# Shaping a minibinder against a Flavobacteriales protein

The target is the carboxypeptidase regulatory-like domain-containing protein from a Flavobacteriales bacterium.

Target sequence: MRLVNIACLFLPYLAAAQTAEQVQLHGTVTDARSGKVVHTTVEWRDPAGALMALAPVNTDGRYALFVPADARGTLCVLAENGYADLHVPLPDLRLDARTFGIDLVLQPR

Starting binder: QIEELVREFADLVEEVANDSDDYRPFAERNMKVLKKYLKRYEKASPEEKARIIRTIRNQMMSMETYLSWQ

Predicted complex (target, then binder):
């Protein structure tokens, strides 16, 4: 009848589960002047500029990109047609958030 | 197993690409990224293998989420 001893056996499992988390980056991609959806690809690049992952933007202008919680670098849109390239530094994702909203607004040239 | 994961990944890439012809460059770029990770996987430690698998699954979740909105 020592409940404290049983509770101690579960604590390491909970800590391990928390450290394996990925984060969903999500938001919209729009034209800064018109507010219209821009059909493009959202990229995660590491600090050296290497392409790590990419996600398409749907017809509603929404994207979702899953990254490791320790991801570093930038969220990028390298639009070829009429927009300036956009680079947004990733925030510290280890703040125990499961999702992170980042709306991307492209500047027309 | 890695072979099954690769098949599932390729199926998802094709499904996204078939959603619009405009996504053909997306499909090519995704498969190129996968190939890069598979080369690293062959030589990776068990810890690095786990990180590579997680990275591949994260990209699959991104594609699955896109498809769920259609």
């Amino acid at each position: 009848m020592r409940l404290v001893n049983i509770a101690c056996l579960f604590l390491p499992y909970l800590a391990a589960a928390q450290t394996a988390e990925q984060v969903q980056l999500h938001g919209t991609v729009t034209d800064a002047r018109s507010g219209k959806v821009v059909h493009t690809t959202v990229e995660w690049r590491d600090p050296a500029g290497a392409l790590m992952a990419l996600a398409p933007v749907n017809t509603d202008g929404r994207y979702a990109l899953f990254v490791p919680a320790d991801a570093r670098g930038t969220l990028c849109v390298l639009a070829e047609n009429g927009y300036a390239d956009l680079h947004v530094p990733l925030p510290d994702l280890r703040l125990d958030a499961r999702t992170f909203g980042i709306d991307l607004v492209l500047q027309p040239r | 197993q890695i072979e099954e994961l690769v098949r599932e990944f390729a199926d998802l890439v094709e499904e996204v690409a078939n959603d619009s012809d405009d996504y053909r460059p997306f499909a090519e770029r995704n498969m190129k990224v996968l190939k890069k990770y598979l080369k690293r996987y062959e030589k990776a430690s068990p810890e690095e293998k786990a990180r590579i698998i997680r990275t591949i699954r994260n990209q699959m979740m991104s594609m699955e989420t896109y498809l769920s909105w259609q």

Every structure and every change in binding described here is a computer prediction for the variant in question, not a measurement.

## Helix 2 and helix 3 against the target's strands

Does N30A, in the binder's helix 2, compromise predicted binding? It doesn't; it strengthens it, and this becomes the working design. The asparagine rests against target L54, whereas alanine only grazes it. Binder R29 also leaves that leucine, while binder Q59 settles against it and hydrogen bonds to its backbone. A smaller side chain may make room for this arrangement.

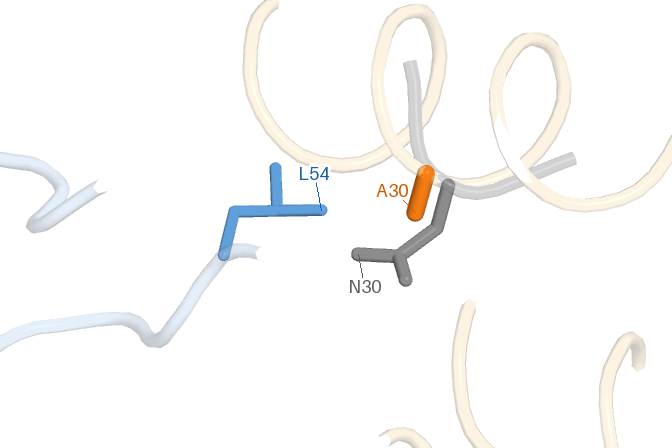
N30A beside target L54, with the old side chain gray, the new one orange and the target blue. The close-ups each come from a single predicted structure, whose polar contacts are dashed; the text goes by what most predictions agree on, which may be fewer bonds.

Would R29Q/A30I/W69F be a gain or a loss for binding? A large predicted loss, so we keep the working design. Binder position 29 trades a salt bridge with target E43 for a hydrogen bond to T41, and the isoleucine hardly reaches target L54. In helix 3, the tryptophan covers target N58, R62, Y63 and A64, but phenylalanine meets only F66. Hydrogen bonds from binder K36 and Y37 are also disturbed. Losing the broad tryptophan surface is a plausible cause, though no mutation is isolated.

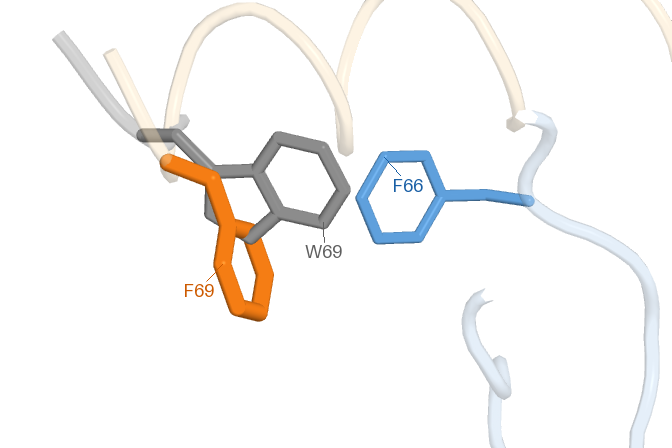
W69F near target F66, with the old binder laid onto the new pose.

How would you characterise the outcome of F26L? Predicted binding is unchanged, and the mutation is left behind. This helix 2 phenylalanine lies across target L54, A55 and P56. Leucine gives up A55 and picks up T41, so a smaller hydrophobic side chain seems to serve equally well.

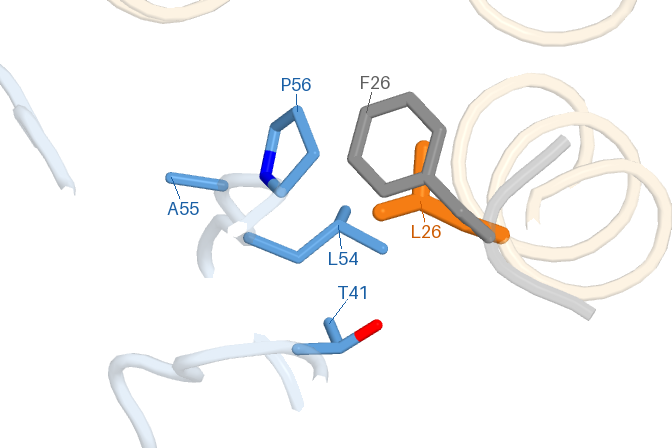
F26L among target T41, L54, A55 and P56.

Is N58F worth synthesizing if we want tighter binding? Probably not; modelled binding looks unchanged, and we keep the asparagine. From helix 3, it touches target F66, while the ring also reaches Q22, V67 and P68. The contacts don't explain why this wider coverage earns nothing.

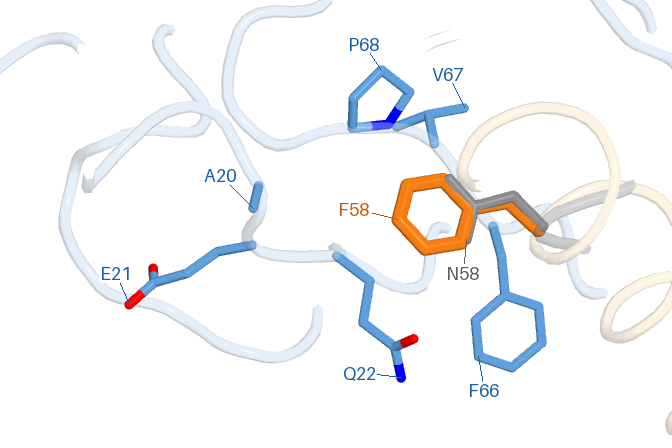
N58F with target Q22, F66, V67 and P68.

Would R29T help or hurt the interaction? Neither, really, in the prediction, so the arginine stays. Threonine exchanges the salt bridge to target E43 for contact with L54, and binder Y23 loses its hydrogen bond and packing with target H39. Neither polar link appears essential.

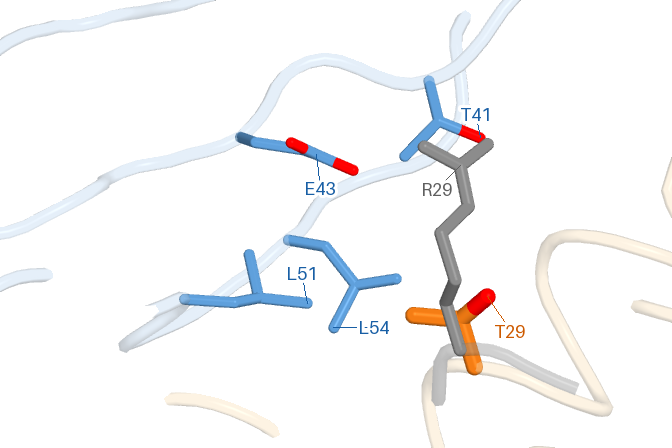
R29T near target T41, E43, L51 and L54.

Can you tell me whether M61F compromises binding? Yes, predicted binding is compromised, and we retain methionine. Both side chains sit against target Q22 and F66 from helix 3. Binder Y23 parts from target H39, but that also happens with R29T at no cost. The contacts leave the result unexplained; perhaps a flexible chain fits here better than a rigid ring.

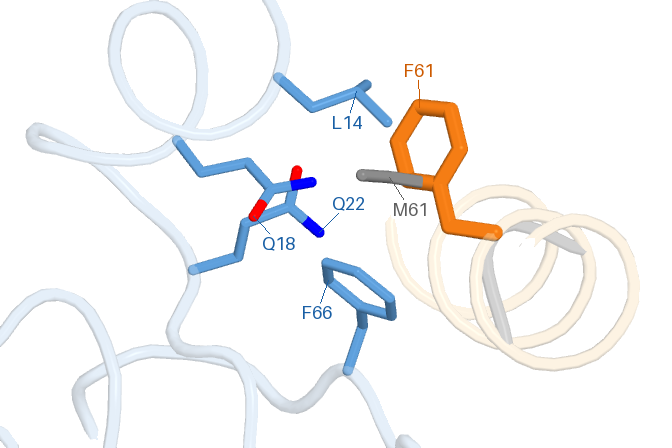
M61F near target Q22 and F66, with the old binder laid onto the new pose.

## The rim of the interface

Is S20E a gain or a loss for binding? Neither one, as computed, and it is not adopted. The serine, in a binder loop, only brushes target H39. The longer glutamate lies against that histidine, and binder F26 adds contact with target T41, but these additions seem to count for little.

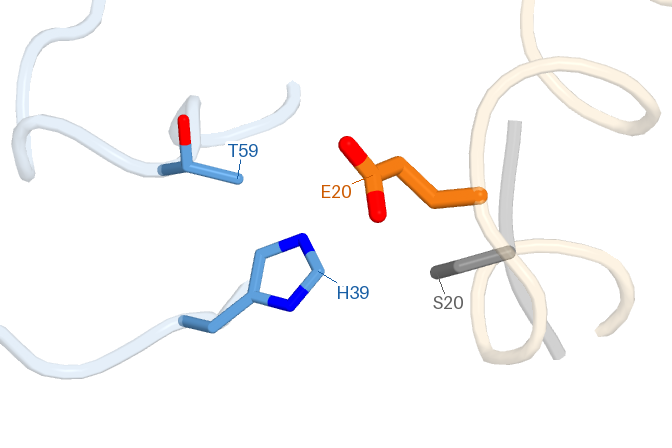
S20E beside target H39 and T59.

How should we describe binding after R54L? It is predicted to be unchanged, so the working design stands. This helix 3 arginine has no consistent partner here, and leucine scarcely reaches target E21. Elsewhere, binder R51 gains a salt bridge with target D70 and binder N58 a hydrogen bond to target Q22. Polar contacts compete with water, which may limit their value.

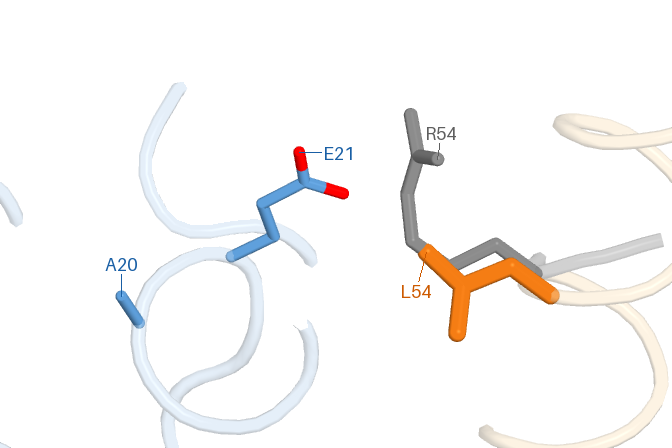
R54L near target A20 and E21.

## The patches around target L54 and F66

Would F26W/R29M/M61F be worth making for tighter binding? No, it is predicted to bind far worse, and we discard it. The original residues supply packing on target L54, A55 and P56, the bridge to E43, and contact with Q22 and F66. The variant cannot be placed reliably on the target, so its contacts are unknown. M61F is unfavorable alone and the bulky tryptophan may add crowding, but we cannot divide the blame.

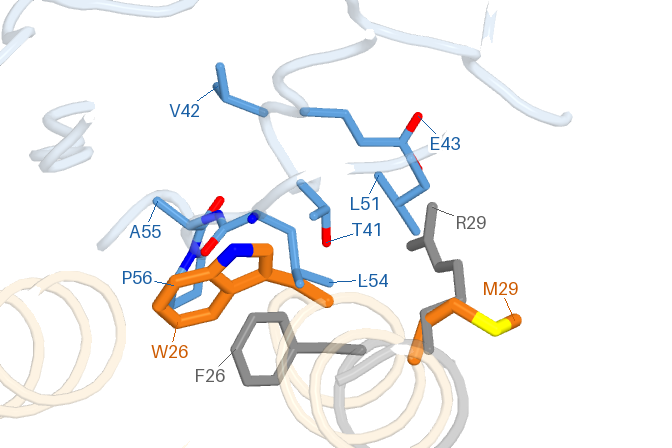
F26W and R29M laid onto the earlier design's pose, near target T41, E43, L54 and P56.

Does N58L help or hurt the interaction? It helps, by prediction, and joins N30A in the working design. Where asparagine meets only target F66, leucine fits against Q22, F66, V67 and P68. The gain comes even though binder Y23 lets go of target H39 and binder M61 of target Q22. A hydrophobic side chain suits this largely nonpolar patch, yet phenylalanine reaches the same residues without benefit, so leucine's size and shape probably matter too.

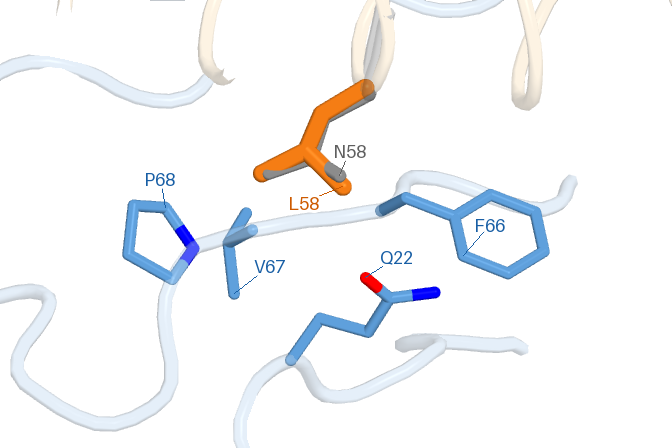
N58L against target Q22, F66, V67 and P68.

## The flanks near target M52 and E21

Does Y37T weaken binding? Yes, predicted binding suffers, and the mutation is dropped. The helix 2 tyrosine hydrogen bonds to the backbone of target M52, while threonine makes no lasting contact. Binder K36 also loses its bond to the backbone of target L51. Threonine has a hydroxyl too, but is probably too short to span the gap.

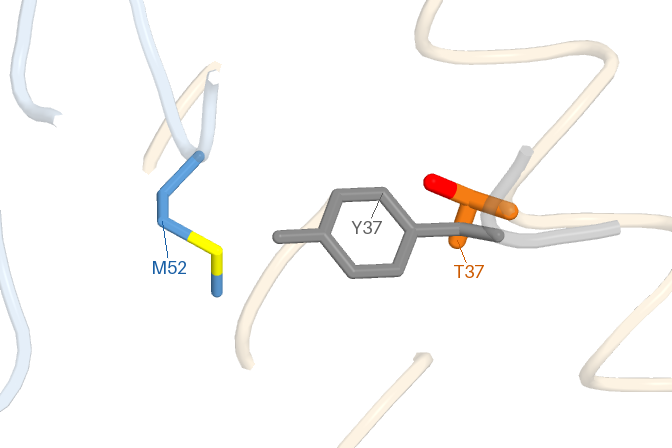
Y37T beside target M52.

Would A44G/R54Q/L58N bring a gain or a loss? A predicted loss, so none of it is carried forward. Binder position 44, in a loop, has no stable target contact either way. Binder R54, which in the current working design forms a salt bridge with target E21, becomes a glutamine that just skims Q22. Asparagine at binder position 58 retreats to target F66 alone, although binder M61 regains target Q22. Undoing N58L is the likeliest cause, since we have seen that exchange in isolation.

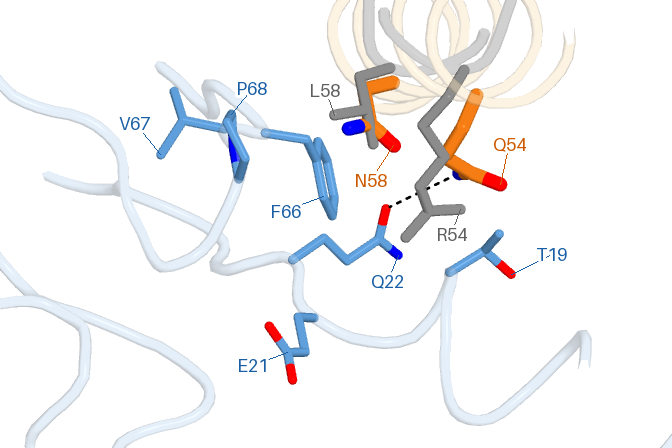
L58N and R54Q with target E21, Q22, F66, V67 and P68.

What is the binding outcome of V33L/Y37F/R54Q? Improved binding is predicted, and all three mutations enter the working design. In helix 2, leucine extends valine's contact with target L51 to include M52. Phenylalanine leans on that same methionine, replacing tyrosine's backbone hydrogen bond. The glutamine gives up the bridge to target E21 and only grazes E21 and P68, while binder V16 loses touch with target P56. Better hydrophobic packing around target L51 and M52 is a reasonable reading, but the credit belongs to the set.

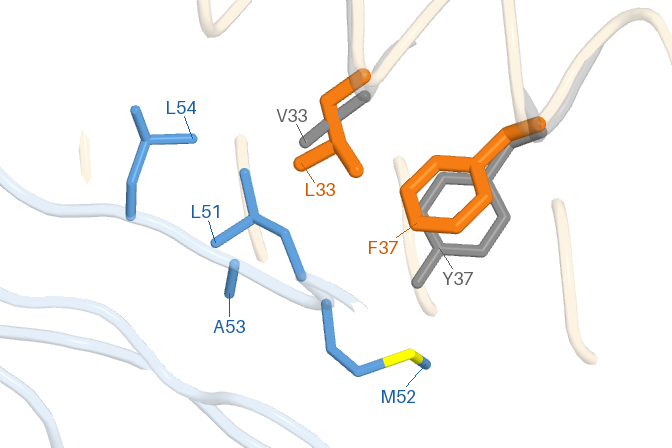
V33L and Y37F along target L51, M52, A53 and L54.

## Backbone bonds and the charges near target E43

Is K36E/Q59K/M61L worth synthesizing for a tighter complex? No, it is expected to bind far worse, and we set it aside. In the working design, binder K36 and Q59 hydrogen bond to the backbones of target L51 and L54 respectively, and binder M61 rests on target F66. No trustworthy pose emerges for the variant. A lysine at binder position 59 might bury a charge where a neutral amide fits, but either of the other mutations could contribute.

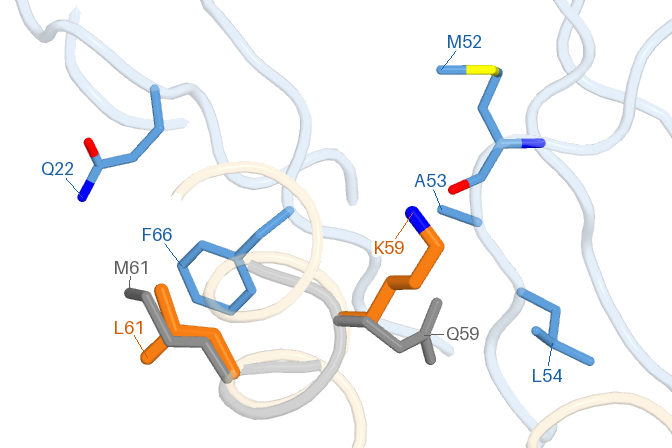
Q59K and M61L laid onto the earlier design's pose, near target Q22, A53, L54 and F66.

Will R29K help or hurt? Neither, according to the prediction, and arginine remains. Lysine reproduces the salt bridge to target E43 and the contact with L54, and it likewise sits close to the positive charge of target R45. Similar chemistry with the same partners fits a similar result.

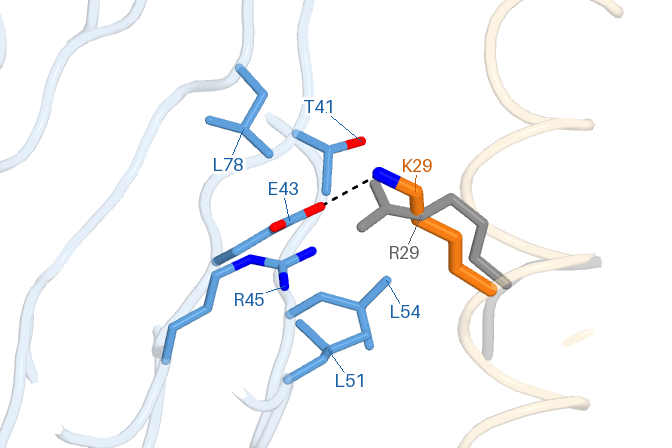
R29K among target E43, R45 and L54.

## Helix 2 and the loop before it

Does D22V compromise binding? No, predicted binding is intact, though with no gain we leave it out. Neither aspartate nor valine at this binder loop position holds a contact with the target. Neighboring binder Y23 adds packing against target V57, to no evident effect.

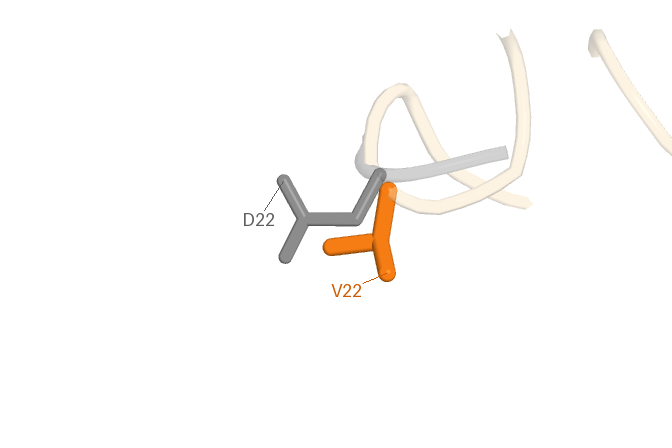
D22V, with no target residue close enough to be drawn.

Should we count F37K as a gain or a loss? Neither one in the modelled binding, so phenylalanine stays. Lysine replaces the ring's packing on target M52 with a hydrogen bond to its backbone, while binder L33 and K36 lose their links to target L51. Set beside the short threonine, this suggests that reaching target M52 matters more than how it is engaged.

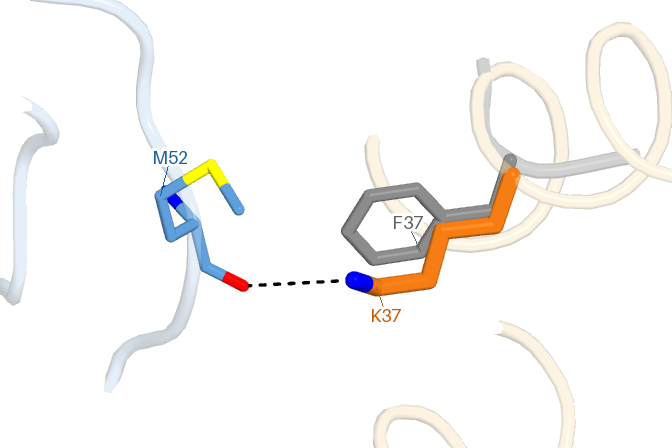
F37K beside target M52.

How would you characterise binding with F26V/R29K/K36R? Unchanged, as predicted, and the working design holds. Valine keeps target T41 but surrenders the phenylalanine's contacts with L54, A55 and P56. Lysine preserves the bridge to target E43, still near R45, but leaves L54, and arginine maintains the bond to the backbone of target L51. Binder Q54 gains a hydrogen bond to the backbone of target A20 and binder M61 touches target Q22, which may offset the lost packing.

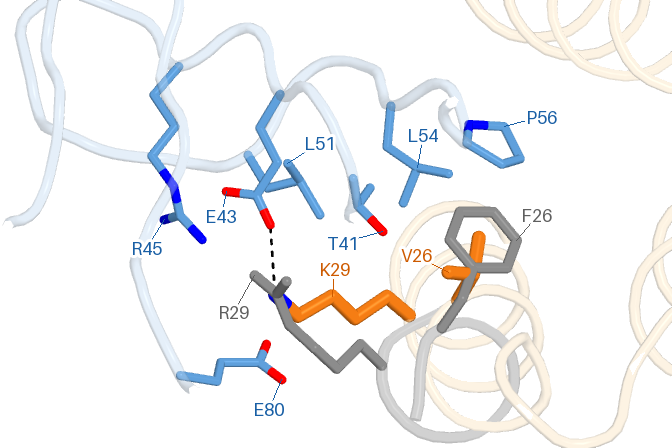
R29K and F26V near target T41, E43, R45, L54 and P56.

Is R29M worth making if tighter binding is the goal? Probably not; computed binding looks the same, and we pass it over. Methionine cannot form the salt bridge, but it lies against target E43 and L54 and removes a positive charge from beside target R45. The lost attraction and the relieved repulsion may roughly cancel.

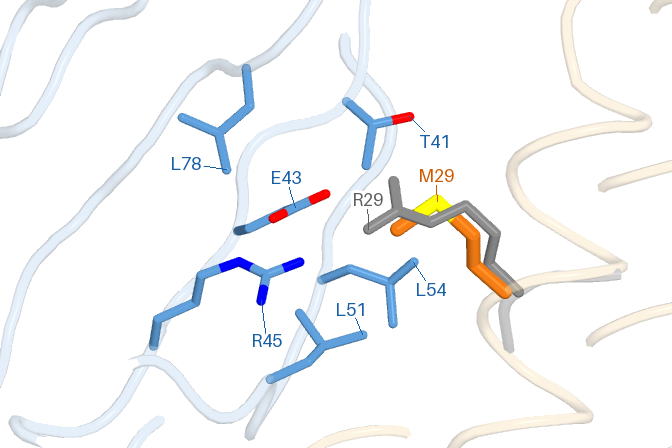
R29M among target E43, R45 and L54.

## The whole interface

The best design overall carries N30A/V33L/Y37F/R54Q/N58L. It is predicted to bind far better than the starting binder, with a confidently modelled interface.

Final binder: QIEELVREFADLVEEVANDSDDYRPFAERAMKLLKKFLKRYEKASPEEKARIIQTIRLQMMSMETYLSWQ

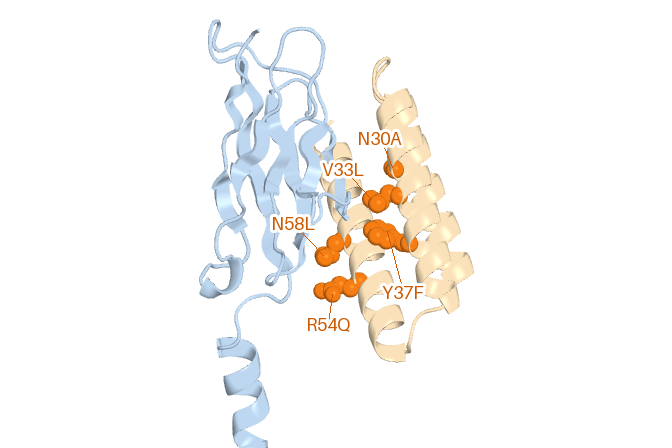
The whole final complex, with the target pale blue, the binder pale orange and the side chains that differ from the start as orange spheres.

So what does this target want? The predictions favor two helices laid against its strands, with hydrophobic side chains of suitable size. On the binder, that means a small alanine at 30 near target L54 and a leucine at 58 against target Q22, F66, V67 and P68. Leucine at binder 33 and phenylalanine at 37, favored together with glutamine at 54, cover target L51 and M52.

The favored interface also retains hydrogen bonds from binder Y23, K36, Q59 and S62 to the target's backbone, methionine at binder 61 against target F66, and the large aromatics Y66 and W69 around target N58, though most of these are never varied alone. Binder positions 20, 22 and 29 are forgiving, and 26 accepts smaller hydrophobic residues.

The predictions argue against a short side chain at binder 37, phenylalanine at 61 and a return to asparagine at 58. They also counsel caution over tryptophan at 26 or replacing Q59 or W69, each seen only within a combination that fares far worse. Extra contacts alone often leave predicted binding where it is.